# Changes to an antibody Fv modelled against the chaperone HdeA

Target, the acid stress chaperone HdeA from Gammaproteobacteria: MKKLTLALFISGFALSAQASEYPAKCKELIDLTFEAAELQPEIKAQLGMTKEEMLKVSEDAWKTMSDADKQSALAGCKAAAEQQKQVVEALKAQKK

Starting antibody Fv: VH: EVQLVESGGGLVQPGKSLKLSCEASGFISFFSTDHWVRQAPGRGLESVAYIDLTGSIKKYADAVKGRFTVSRDNAKNLLFLQMNILKSEDTAMYYCARNGGRRSYWGQGTMVTVSS VL: DIQMTQSPSSLPASLGDRVTINCQASQDIGYFLNWYQQKPGKAPKLLIYYADKLADGVPSRFSGSGSGRDSSFTISSLESEDIGSYYCQQLRSLPGTFGPGTKLEIK

The two are predicted to dock like this:
Amino acid sequence: MKKLTLALFISGFALSAQASEYPAKCKELIDLTFEAAELQPEIKAQLGMTKEEMLKVSEDAWKTMSDADKQSALAGCKAAAEQQKQVVEALKAQKK
Amino acid sequence: EVQLVESGGGLVQPGKSLKLSCEASGFISFFSTDHWVRQAPGRGLESVAYIDLTGSIKKYADAVKGRFTVSRDNAKNLLFLQMNILKSEDTAMYYCARNGGRRSYWGQGTMVTVSS
Amino acid sequence: DIQMTQSPSSLPASLGDRVTINCQASQDIGYFLNWYQQKPGKAPKLLIYYADKLADGVPSRFSGSGSGRDSSFTISSLESEDIGSYYCQQLRSLPGTFGPGTKLEIK
């Protein structure tokens, strides 16, 4: 009766808002990389794009990735962000 | 001075293994995608392997899947290609390449010859 | 896997000519396409990235256009140093696949 019609509607629309967005940890990694590059101008030239360009390319690539690759990339971003924090800290100490 | 230098090529018998290395000097290794690309004598370019900037994603050409493994050591700025169960059709110049948007860096290549 | 084709496979041309090389993908690759030049005995050199953007240090006579399945590469006025082979590469599906190449000869 009424329950069958309602279940069809709810299951059809519930998850459209769960489209995966580019992870905050990967954005943080990009931010830290450009922070390191600002402390070392010769390294900045090696990046070959602005932060805005890198974000856009990374966000576009993310949309084409499988769920398994997205999960692996997120784990990689987490570990690399921790390492990149140490690089930035070391570069700040050298500036002294 | 930024440069990539491949090493580890040579003459090897079918069924044997080789490990190629690519040393990157003068780079920030954390924000480039790295590739192994090969070229058989007189032939075109063929992608072999891809590894993302963190080493968390690795992709392979069908011809080498299950036999070759790509890896990286970002602390040492090294890229590797472990090649197992080599076949005569793996004979090629092997290049490492690093992409950074407006710039792409390539080594000079290392020759691998698989022959009895 | 995404197949790439290129035409022509061989291209004789005269100095000063406008040269166009075409690349076609088996499916939509968006703007994920690079163009490379390779001279005999040397590693490839990036000319165009993201379909239509000029790589650093590349002369403005080189250009790229197109998206989706059809892309082209143009040299507006051929110079003697442009001899070599030219390859497109899609980067939508990894590892990226190359086209078969176009050999450009001056004459």
């Amino acid at each position: 009766m009424k329950k069958l019609t309602l279940a069809l509607f709810i299951s059809g629309f519930a998850l459209s808002a769960q489209a995966s967005e580019y992870p905050a940890k990967c954005k943080e990694l990009i931010d830290l990389t450009f922070e390191a590059a600002e402390l070392q101008p010769e390294i900045k030239a090696q990046l070959g794009m602005t932060k805005e360009e890198m974000l856009k390319v990374s966000e576009d690539a993310w949309k084409t990735m499988s769920d398994a690759d997205k999960q692996s990339a997120l784990a990689g971003c987490k570990a690399a962000a921790e390492q990149q924090k140490q690089v930035v800290e070391a570069l700040k100490a050298q500036k002294k | 001075e930024v440069q990539l230098v491949e090493s580890g090529g040579g003459l090897v018998q079918p069924g044997k293994s080789l490990k190629l290395s690519c040393e990157a000097s003068g780079f920030i290794s954390f924000f480039s995608t790295d590739h192994w690309v090969r070229q058989a004598p007189g032939r075109g370019l063929e992608s072999v392997a891809y590894i993302d900037l963190t080493g968390s994603i690795k992709k392979y050409a069908d011809a080498v899947k299950g036999r070759f493994t790509v890896s990286r050591d970002n602390a040492k700025n090294l890229l590797f290609l472990q090649m197992n169960i080599l076949k005569s059709e793996d004979t090629a110049m092997y290049y490492c390449a690093r992409n950074g948007g407006r710039r792409s860096y390539w080594g000079q290549g290392t020759m691998v010859t698989v022959s009895s | 896997d995404i197949q790439m084709t290129q035409s022509p496979s061989s291209l004789p041309a005269s100095l000063g000519d406008r040269v166009t090389i075409n690349c076609q993908a088996s499916q939509d690759i968006g703007y994920f396409l690079n163009w490379y030049q390779q001279k005999p005995g040397k590693a490839p050199k990036l000319l165009i990235y993201y379909a239509d953007k000029l790589a650093d240090g590349v002369p403005s006579r080189f250009s790229g256009s197109g998206s989706g399945r059809d892309s082209s590469f143009t040299i507006s006025s051929l110079e003697s140093e442009d001899i070599g082979s030219y390859y497109c590469q899609q980067l939508r599906s990894l590892p990226g696949t190359f086209g078969p190449g176009t050999k450009l000869e001056i004459k």

The site was mostly helical, with a loop around Leu47 and Gly48. In the starting model, the first heavy-chain loop, CDR-H1, lay against Thr33, Ile43 and Leu47. CDR-H2 met Asp69, Ser72 and Gly76, while CDR-H3 hydrogen-bonded to the backbone of Ala45 and Gly48 and formed a salt bridge with Glu53. The light chain rested on Asp60 and Thr64.

All structures and binding effects described here were computed, and none was measured. Antibody residues carry the prefix H: (heavy) or L: (light) and are numbered sequentially along each chain, while residues without a prefix belong to the target. Each mutant was built on and compared with the template, meaning the best design up to that point. Its changes were kept only if it became the new template.

## H:F30Y

H:Phe30, in CDR-H1, only grazed Gln83 and Gln84. Predicted binding was essentially unchanged with tyrosine. In a shifted pose, the new ring packed on Ala80, the residue hydrogen-bonded to Gln83, and H:Ile57 reached Ala73. A hydroxyl suits a glutamine neighbor, but an exposed hydrogen bond may do little more than replace one to water.

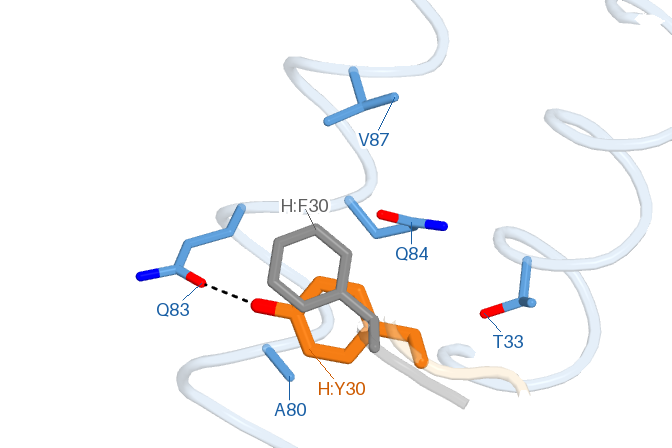
H:F30Y near Thr33, Ala80, Gln83, Gln84 and Val87, with the old side chain in gray, the new one in orange and target residues in blue. Only one of the repeated predictions is pictured each time, with dashes for its possible hydrogen bonds; the text follows the consensus of the predictions, so the two can differ.

## H:I28W + H:T54S

H:Ile28 in CDR-H1 packed against Ile43, and H:Thr54 in CDR-H2 against Gly76. Together, the two changes were predicted to be damaging. The mutant could not be placed reliably on the target, so its contacts were unknown. Tryptophan may have been too bulky, or serine may have lost useful packing, but the effects could not be separated.

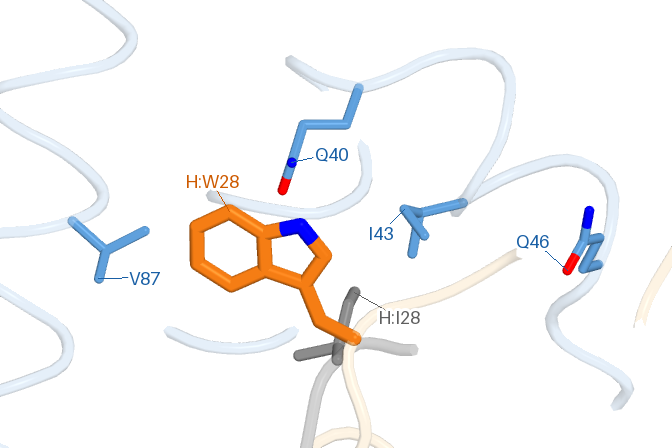
H:I28W, with Gln40, Ile43, Gln46 and Val87 of the target.

## L:R92K

L:Arg92, in CDR-L3, lay against Thr64. Lysine was predicted to be tolerated. It made no persistent target contact, and as the pose moved, H:Ile57 gained packing on Ala73. The arginine's contact with Thr64 therefore seemed to contribute little.

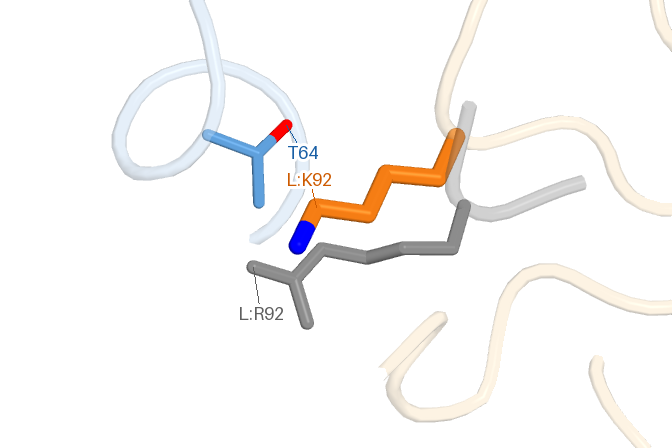
L:R92K beside target Thr64.

## H:T54R

H:Thr54 covered Gly76, where the lack of a side chain leaves the target helix exposed. Arginine made no real difference to predicted binding. It packed on both Gly76 and Ala80, and the pose shifted so that L:Tyr50 touched Val57. Its long aliphatic stem could probably lie along this flat surface, although the charged tip found no partner.

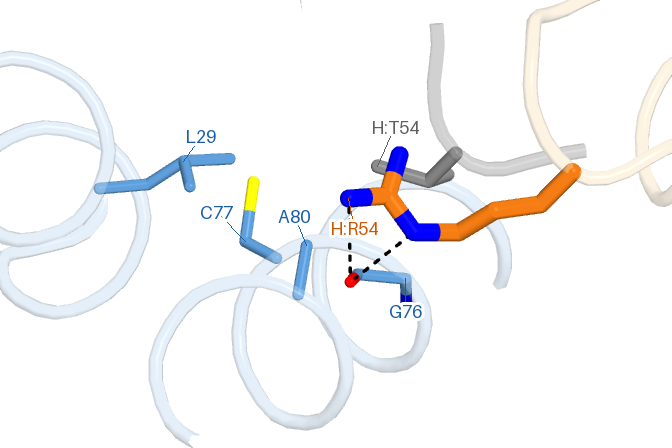
H:T54R, with Leu29, Gly76, Cys77 and Ala80 of the target.

## H:F30M + H:R103F

H:Phe30 sat loosely by Gln83 and Gln84, while H:Arg103 in CDR-H3 hydrogen-bonded to the Ala45 backbone. The combination was computed to be unfavorable, and no dependable binding pose emerged. A phenylalanine side chain cannot donate a hydrogen bond to a backbone carbonyl, which offered one explanation. The loss of the ring at H:30 could have mattered as well.

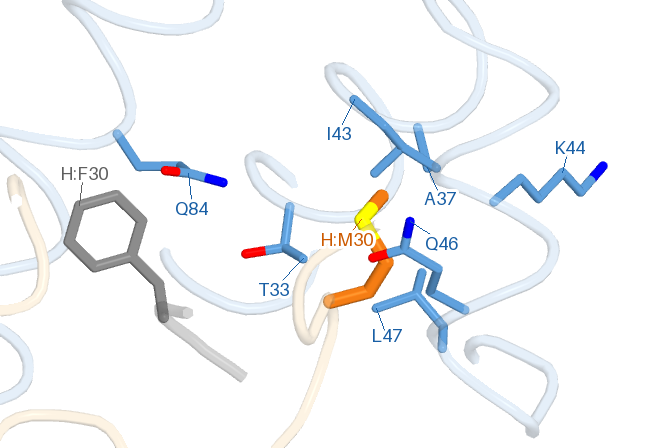
H:F30M laid onto the earlier design's pose, with target Thr33, Ala37, Ile43, Lys44, Gln46, Leu47 and Gln84.

## H:K59R

H:Lys59, in CDR-H2, formed a salt bridge with Asp69. Predicted binding was reduced with arginine, and the model did not settle on a trustworthy pose. Since the positive charge was preserved, the longer reach or broader head of arginine may have fitted poorly, though no contacts were available to confirm this.

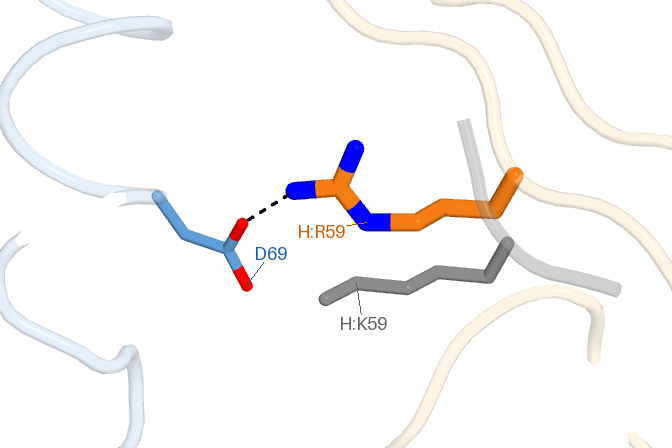
H:K59R and target Asp69.

## H:S56G

H:Ser56, in CDR-H2, packed on Ser72 and hydrogen-bonded to its backbone. Removing the side chain was predicted to be tolerated. The pose shifted and glycine only brushed Ser72. Either the hydrogen bond was worth little, or glycine's extra backbone freedom made up for it.

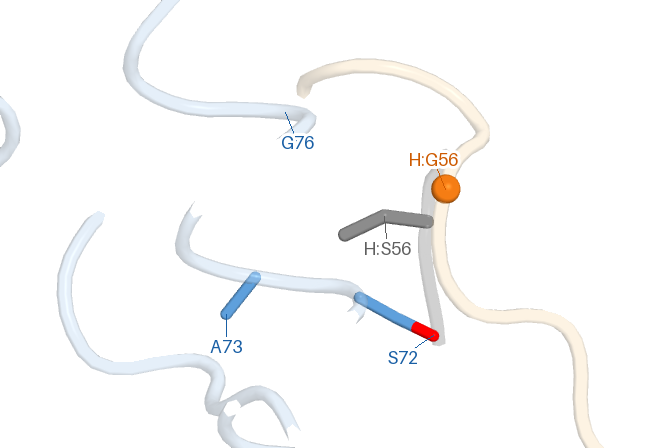
H:S56G, with Ser72, Ala73 and Gly76 of the target.

## L:R92S

This change replaced L:Arg92, which packed on Thr64, with a short, uncharged side chain. Predicted binding stayed about level. In the altered pose, serine had only a glancing contact with Lys3. Along with the lysine mutant, this suggested that neither length nor charge was needed here.

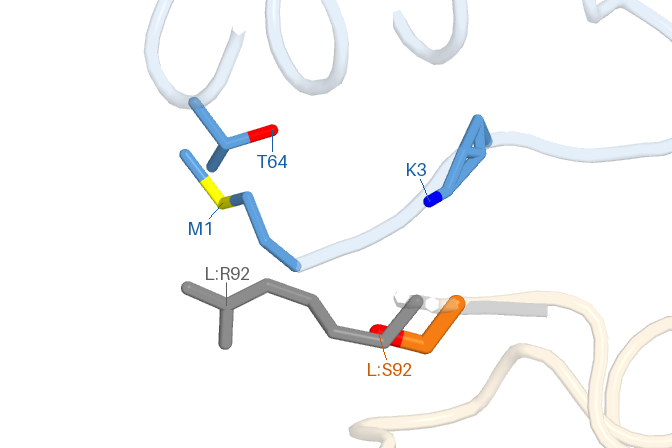
L:R92S, with Met1, Lys3 and Thr64 of the target.

## H:G100N + L:Y50V

H:Gly100 in CDR-H3 lay lightly against Gly48 and Met49, and L:Tyr50 in CDR-L2 hydrogen-bonded to Asp60. Predicted binding was greatly improved, and this mutant became the template.

H:Asn100 hydrogen-bonded to the Gln46 backbone and made a backbone-to-backbone bond with Gly48. L:Val50 gave up the Asp60 bond and just skimmed Met49 and Val57. The pose also moved: H:Ile28 gained packing on Glu42, H:Ile57 packed on Ala73, and the H:Ser29 backbone bonded to Gln46. Closer pairing with the target loop may have helped, as may the room freed by removing the tyrosine. Neither change was tested alone, so the credit belonged to the pair.

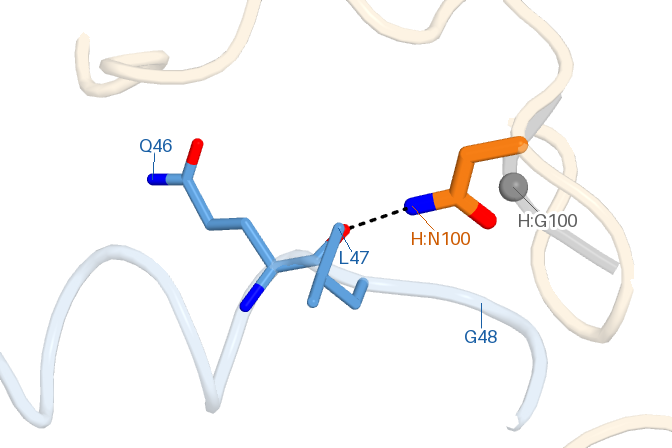
H:G100N beside target Gln46, Leu47 and Gly48.

## L:F32W

L:Phe32, in CDR-L1, packed on Asp60 and Ala61. The larger ring was computed to be unfavorable. Tryptophan kept those contacts and added Val57, but the bond from the H:Ser29 backbone to Gln46 disappeared. The extra bulk may have disturbed the seating of the heavy chain, outweighing the added local packing.

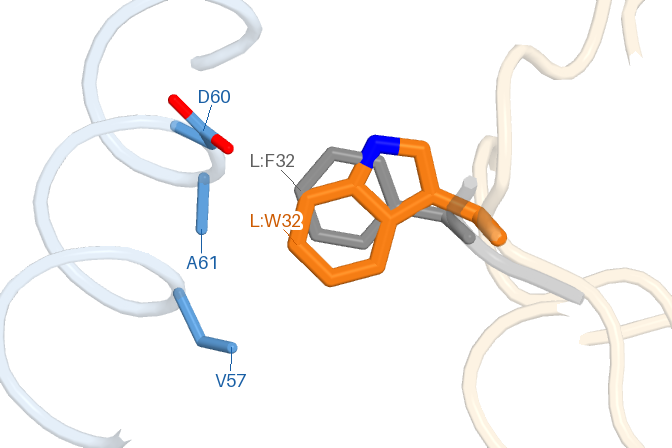
L:F32W, with Val57, Asp60 and Ala61 of the target.

## H:I57Y

H:Ile57, in CDR-H2, rested on Asp69 and Ala73. Tyrosine was predicted to be damaging. It stayed on Asp69 but traded Ala73 for Ser72, the pose shifted, and H:Ser29 again lost its bond to Gln46. A compact aliphatic side chain probably suited the surface at Ala73 better than a long, flat ring.

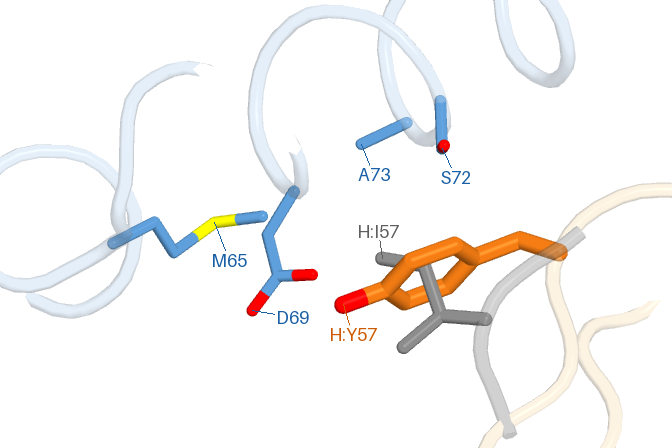
H:I57Y, with Met65, Asp69, Ser72 and Ala73 of the target.

## H:I28S + H:F31V

In CDR-H1, H:Ile28 packed on Glu42 and Ile43 and bonded through its backbone to Gln46, while H:Phe31 packed on Thr33. Shrinking both left predicted binding about unchanged.

H:Ser28 retained Ile43 and the backbone bond, and H:Val31 packed on Leu47. New packing appeared between H:Val2 and Gln46, H:Phe30 and Ala80, and H:Asn100 and Leu47, possibly compensating for the lost bulk. The H:Ser29 bond to Gln46 vanished here too, so its loss alone was unlikely to explain the previous two outcomes.

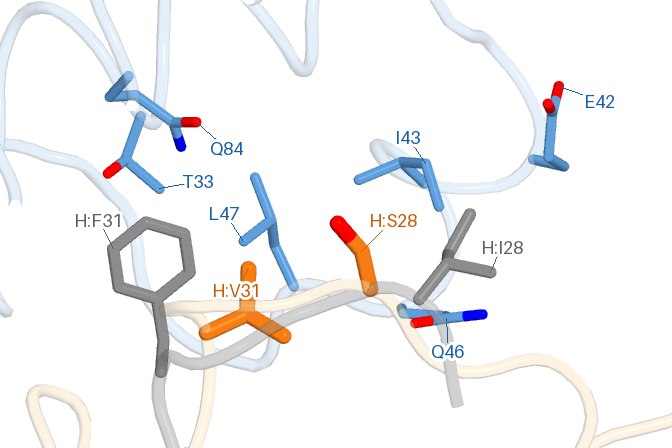
H:F31V and H:I28S, with target Thr33, Glu42, Ile43, Gln46, Leu47 and Gln84.

## H:N100T

H:Asn100 hydrogen-bonded to the backbones of Gln46 and Gly48. Threonine was predicted to be advantageous and was carried into a new template. The pose shifted, keeping the backbone-to-backbone bond with Gly48 but dropping the bond to Gln46. The contacts did not account for the gain, although a β-branched residue might have held CDR-H3 in a more suitable shape.

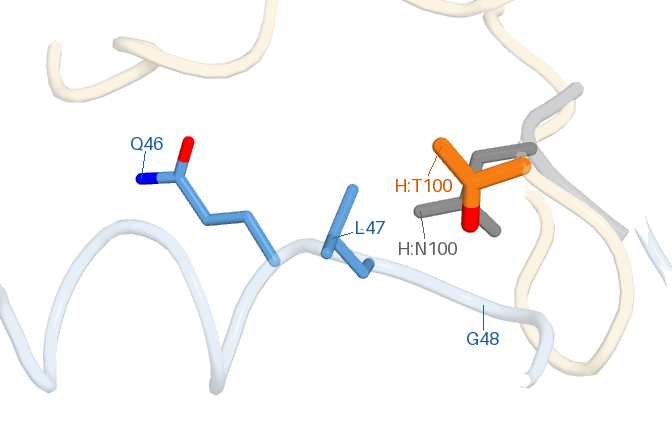
H:N100T, with Gln46, Leu47 and Gly48 of the target.

## H:L53Q

H:Leu53, in CDR-H2, made only marginal contact with Ala80. Predicted binding was improved with glutamine, and the mutant took over as the template.

H:Gln53 itself did no more than brush Met54, but the pose changed. H:Ile28 left Glu42 and packed on Thr33, Ala36 and Ala37, while the backbone bonds from H:Gly26 and H:Ile28 to Gln46 were lost. The benefit was probably indirect, with the isoleucine settling on a helix face whose small side chains suited a hydrophobic partner.

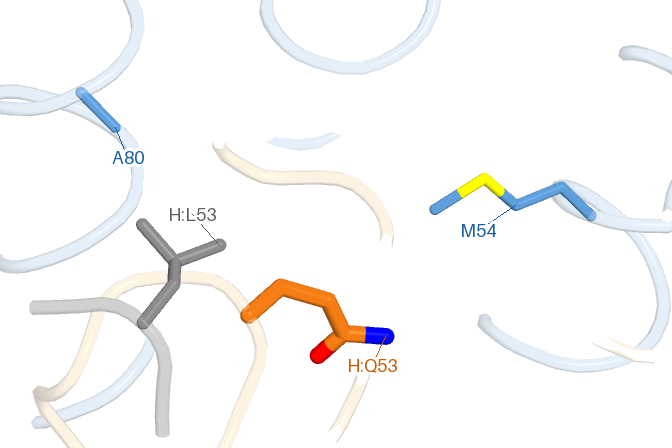
H:L53Q, with Met54 and Ala80 of the target.

## H:T100N

In this template, H:Thr100 was only loosely in touch with Gln46, Gly48 and Met49. Returning to asparagine was computed to be unfavorable. H:Asn100 bonded to the Gln46 backbone and H:Gly26 regained its bond to Gln46, but H:Ile28 came off Thr33, Ala36 and Ala37. The added hydrogen bonds apparently did not make up for that packing. Threonine had now been favored over asparagine in two backgrounds.

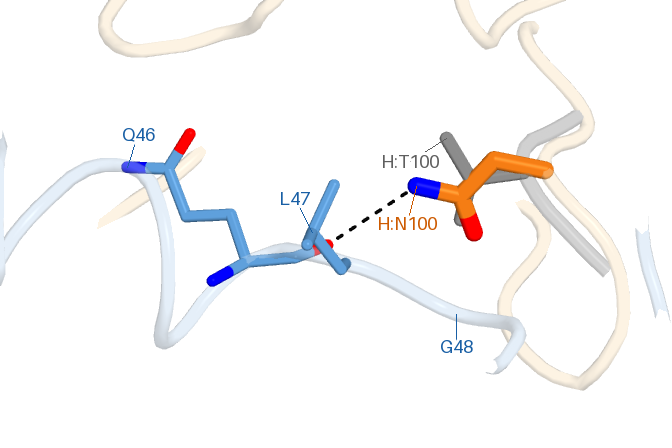
H:T100N next to target Gln46, Leu47 and Gly48.

## H:R103K

H:Arg103 hydrogen-bonded to the Ala45 backbone. Lysine was predicted to be tolerated, with no clear gain. It preserved that bond and packed on Gln46, which also gained hydrogen bonds with H:Gly26 and H:Thr100. Either long, positively charged donor seemed able to serve the backbone carbonyl.

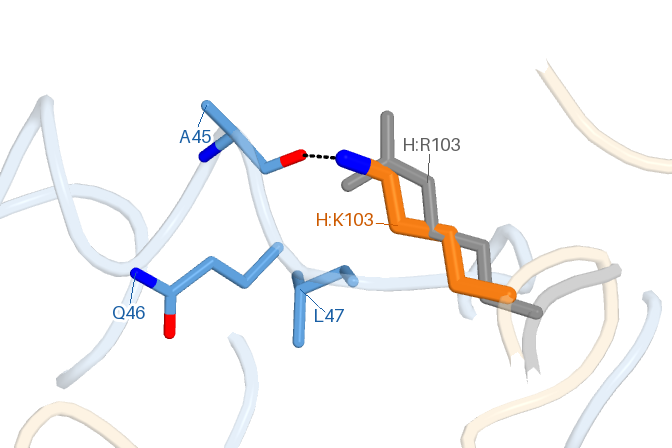
H:R103K, with Ala45, Gln46 and Leu47 of the target.

## H:S29N

H:Ser29, in CDR-H1, now bonded through its backbone to Gln84. Asparagine was computed to be favorable, and this mutant became the template. The Gln84 bond remained, and the only other difference was that H:Ile57 stopped packing on Ser72. These contacts left the gain unexplained, though an effect on the shape of CDR-H1 was possible.

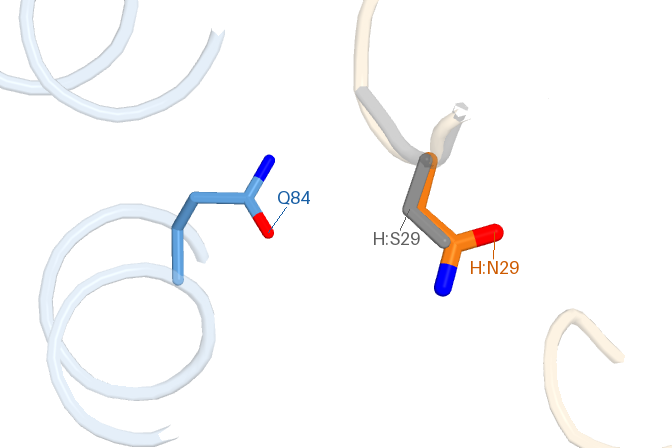
H:S29N and target Gln84.

## H:F27M

H:Phe27, in CDR-H1, lay at the fringe of Ile43 and Gln46. Predicted binding was sharply reduced with methionine. H:Met27 only grazed Gln46, and its neighbor H:Ile28 lost its packing on Thr33, Ala36 and Ala37. An aromatic residue at this position often supports CDR-H1 from within, so the ring had probably been positioning the loop despite its own slight contact with the target.

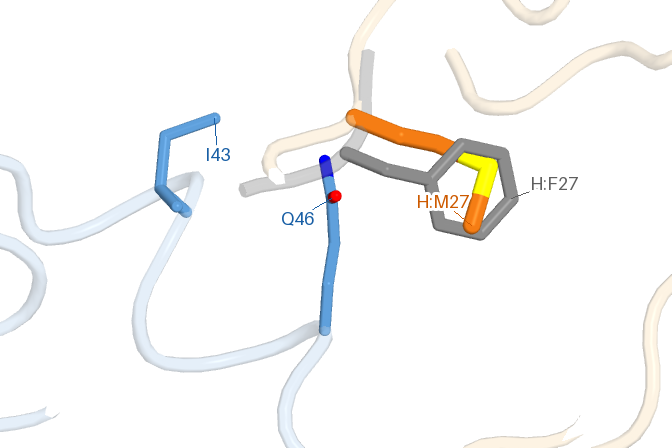
H:F27M, with Ile43 and Gln46 of the target.

## The final design and what HdeA wants from a binder

The best design overall was the H:S29N mutant: VH: EVQLVESGGGLVQPGKSLKLSCEASGFINFFSTDHWVRQAPGRGLESVAYIDQTGSIKKYADAVKGRFTVSRDNAKNLLFLQMNILKSEDTAMYYCARNTGRRSYWGQGTMVTVSS VL: DIQMTQSPSSLPASLGDRVTINCQASQDIGYFLNWYQQKPGKAPKLLIYVADKLADGVPSRFSGSGSGRDSSFTISSLESEDIGSYYCQQLRSLPGTFGPGTKLEIK

Relative to the start, it carried H:S29N + H:L53Q + H:G100T + L:Y50V. Its predicted binding was greatly improved, and its interface was modelled with confidence.

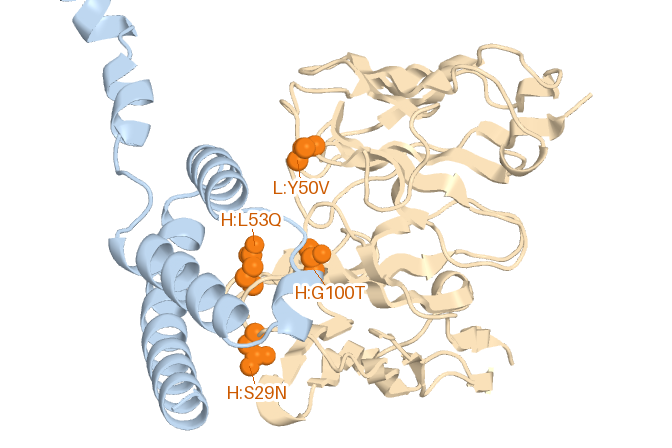
The whole final complex, with the target in pale blue, the binder in pale orange and the side chains that differ from the start as orange spheres.

The predictions favored a hydrophobic CDR-H1 laid across the target's helices. H:Ile28 covered Thr33, Ala36, Ala37 and Ile43. H:Phe30 packed on Leu29, Ala80, Gln83 and Gln84, and H:Phe31 on Thr33, Phe34, Leu47 and Met54. Packing of H:Ile28 on Thr33, Ala36 and Ala37 tracked several later outcomes, although smaller residues at H:28 and H:31 had been tolerated before it formed. Around this patch, the models preferred phenylalanine at H:27, asparagine at H:29 and glutamine at H:53, probably for their influence on loop shape or pose.

The target's stretch from Ala45 to Gly48 called for partners to its backbone. These were H:Thr100, H:Arg102 and a donor at H:103, where arginine or lysine served. Elsewhere, the predictions favored lysine at H:59 for Asp69, isoleucine at H:57 against Ala73, and phenylalanine at L:32 on Asp60 and Ala61, with L:Tyr31 hydrogen-bonding to Asp60. L:Val50 was supported only as part of a pair, and H:54, H:56 and L:92 accepted quite different side chains.

The models argued against larger rings at L:32 and H:57, arginine at H:59, asparagine in place of H:Thr100 and, most strongly, methionine in place of H:Phe27. The pairs H:I28W + H:T54S and H:F30M + H:R103F were also disfavored. Added hydrogen bonds or packing did not reliably improve predicted binding, and preserving the seating of CDR-H1 appeared to matter more.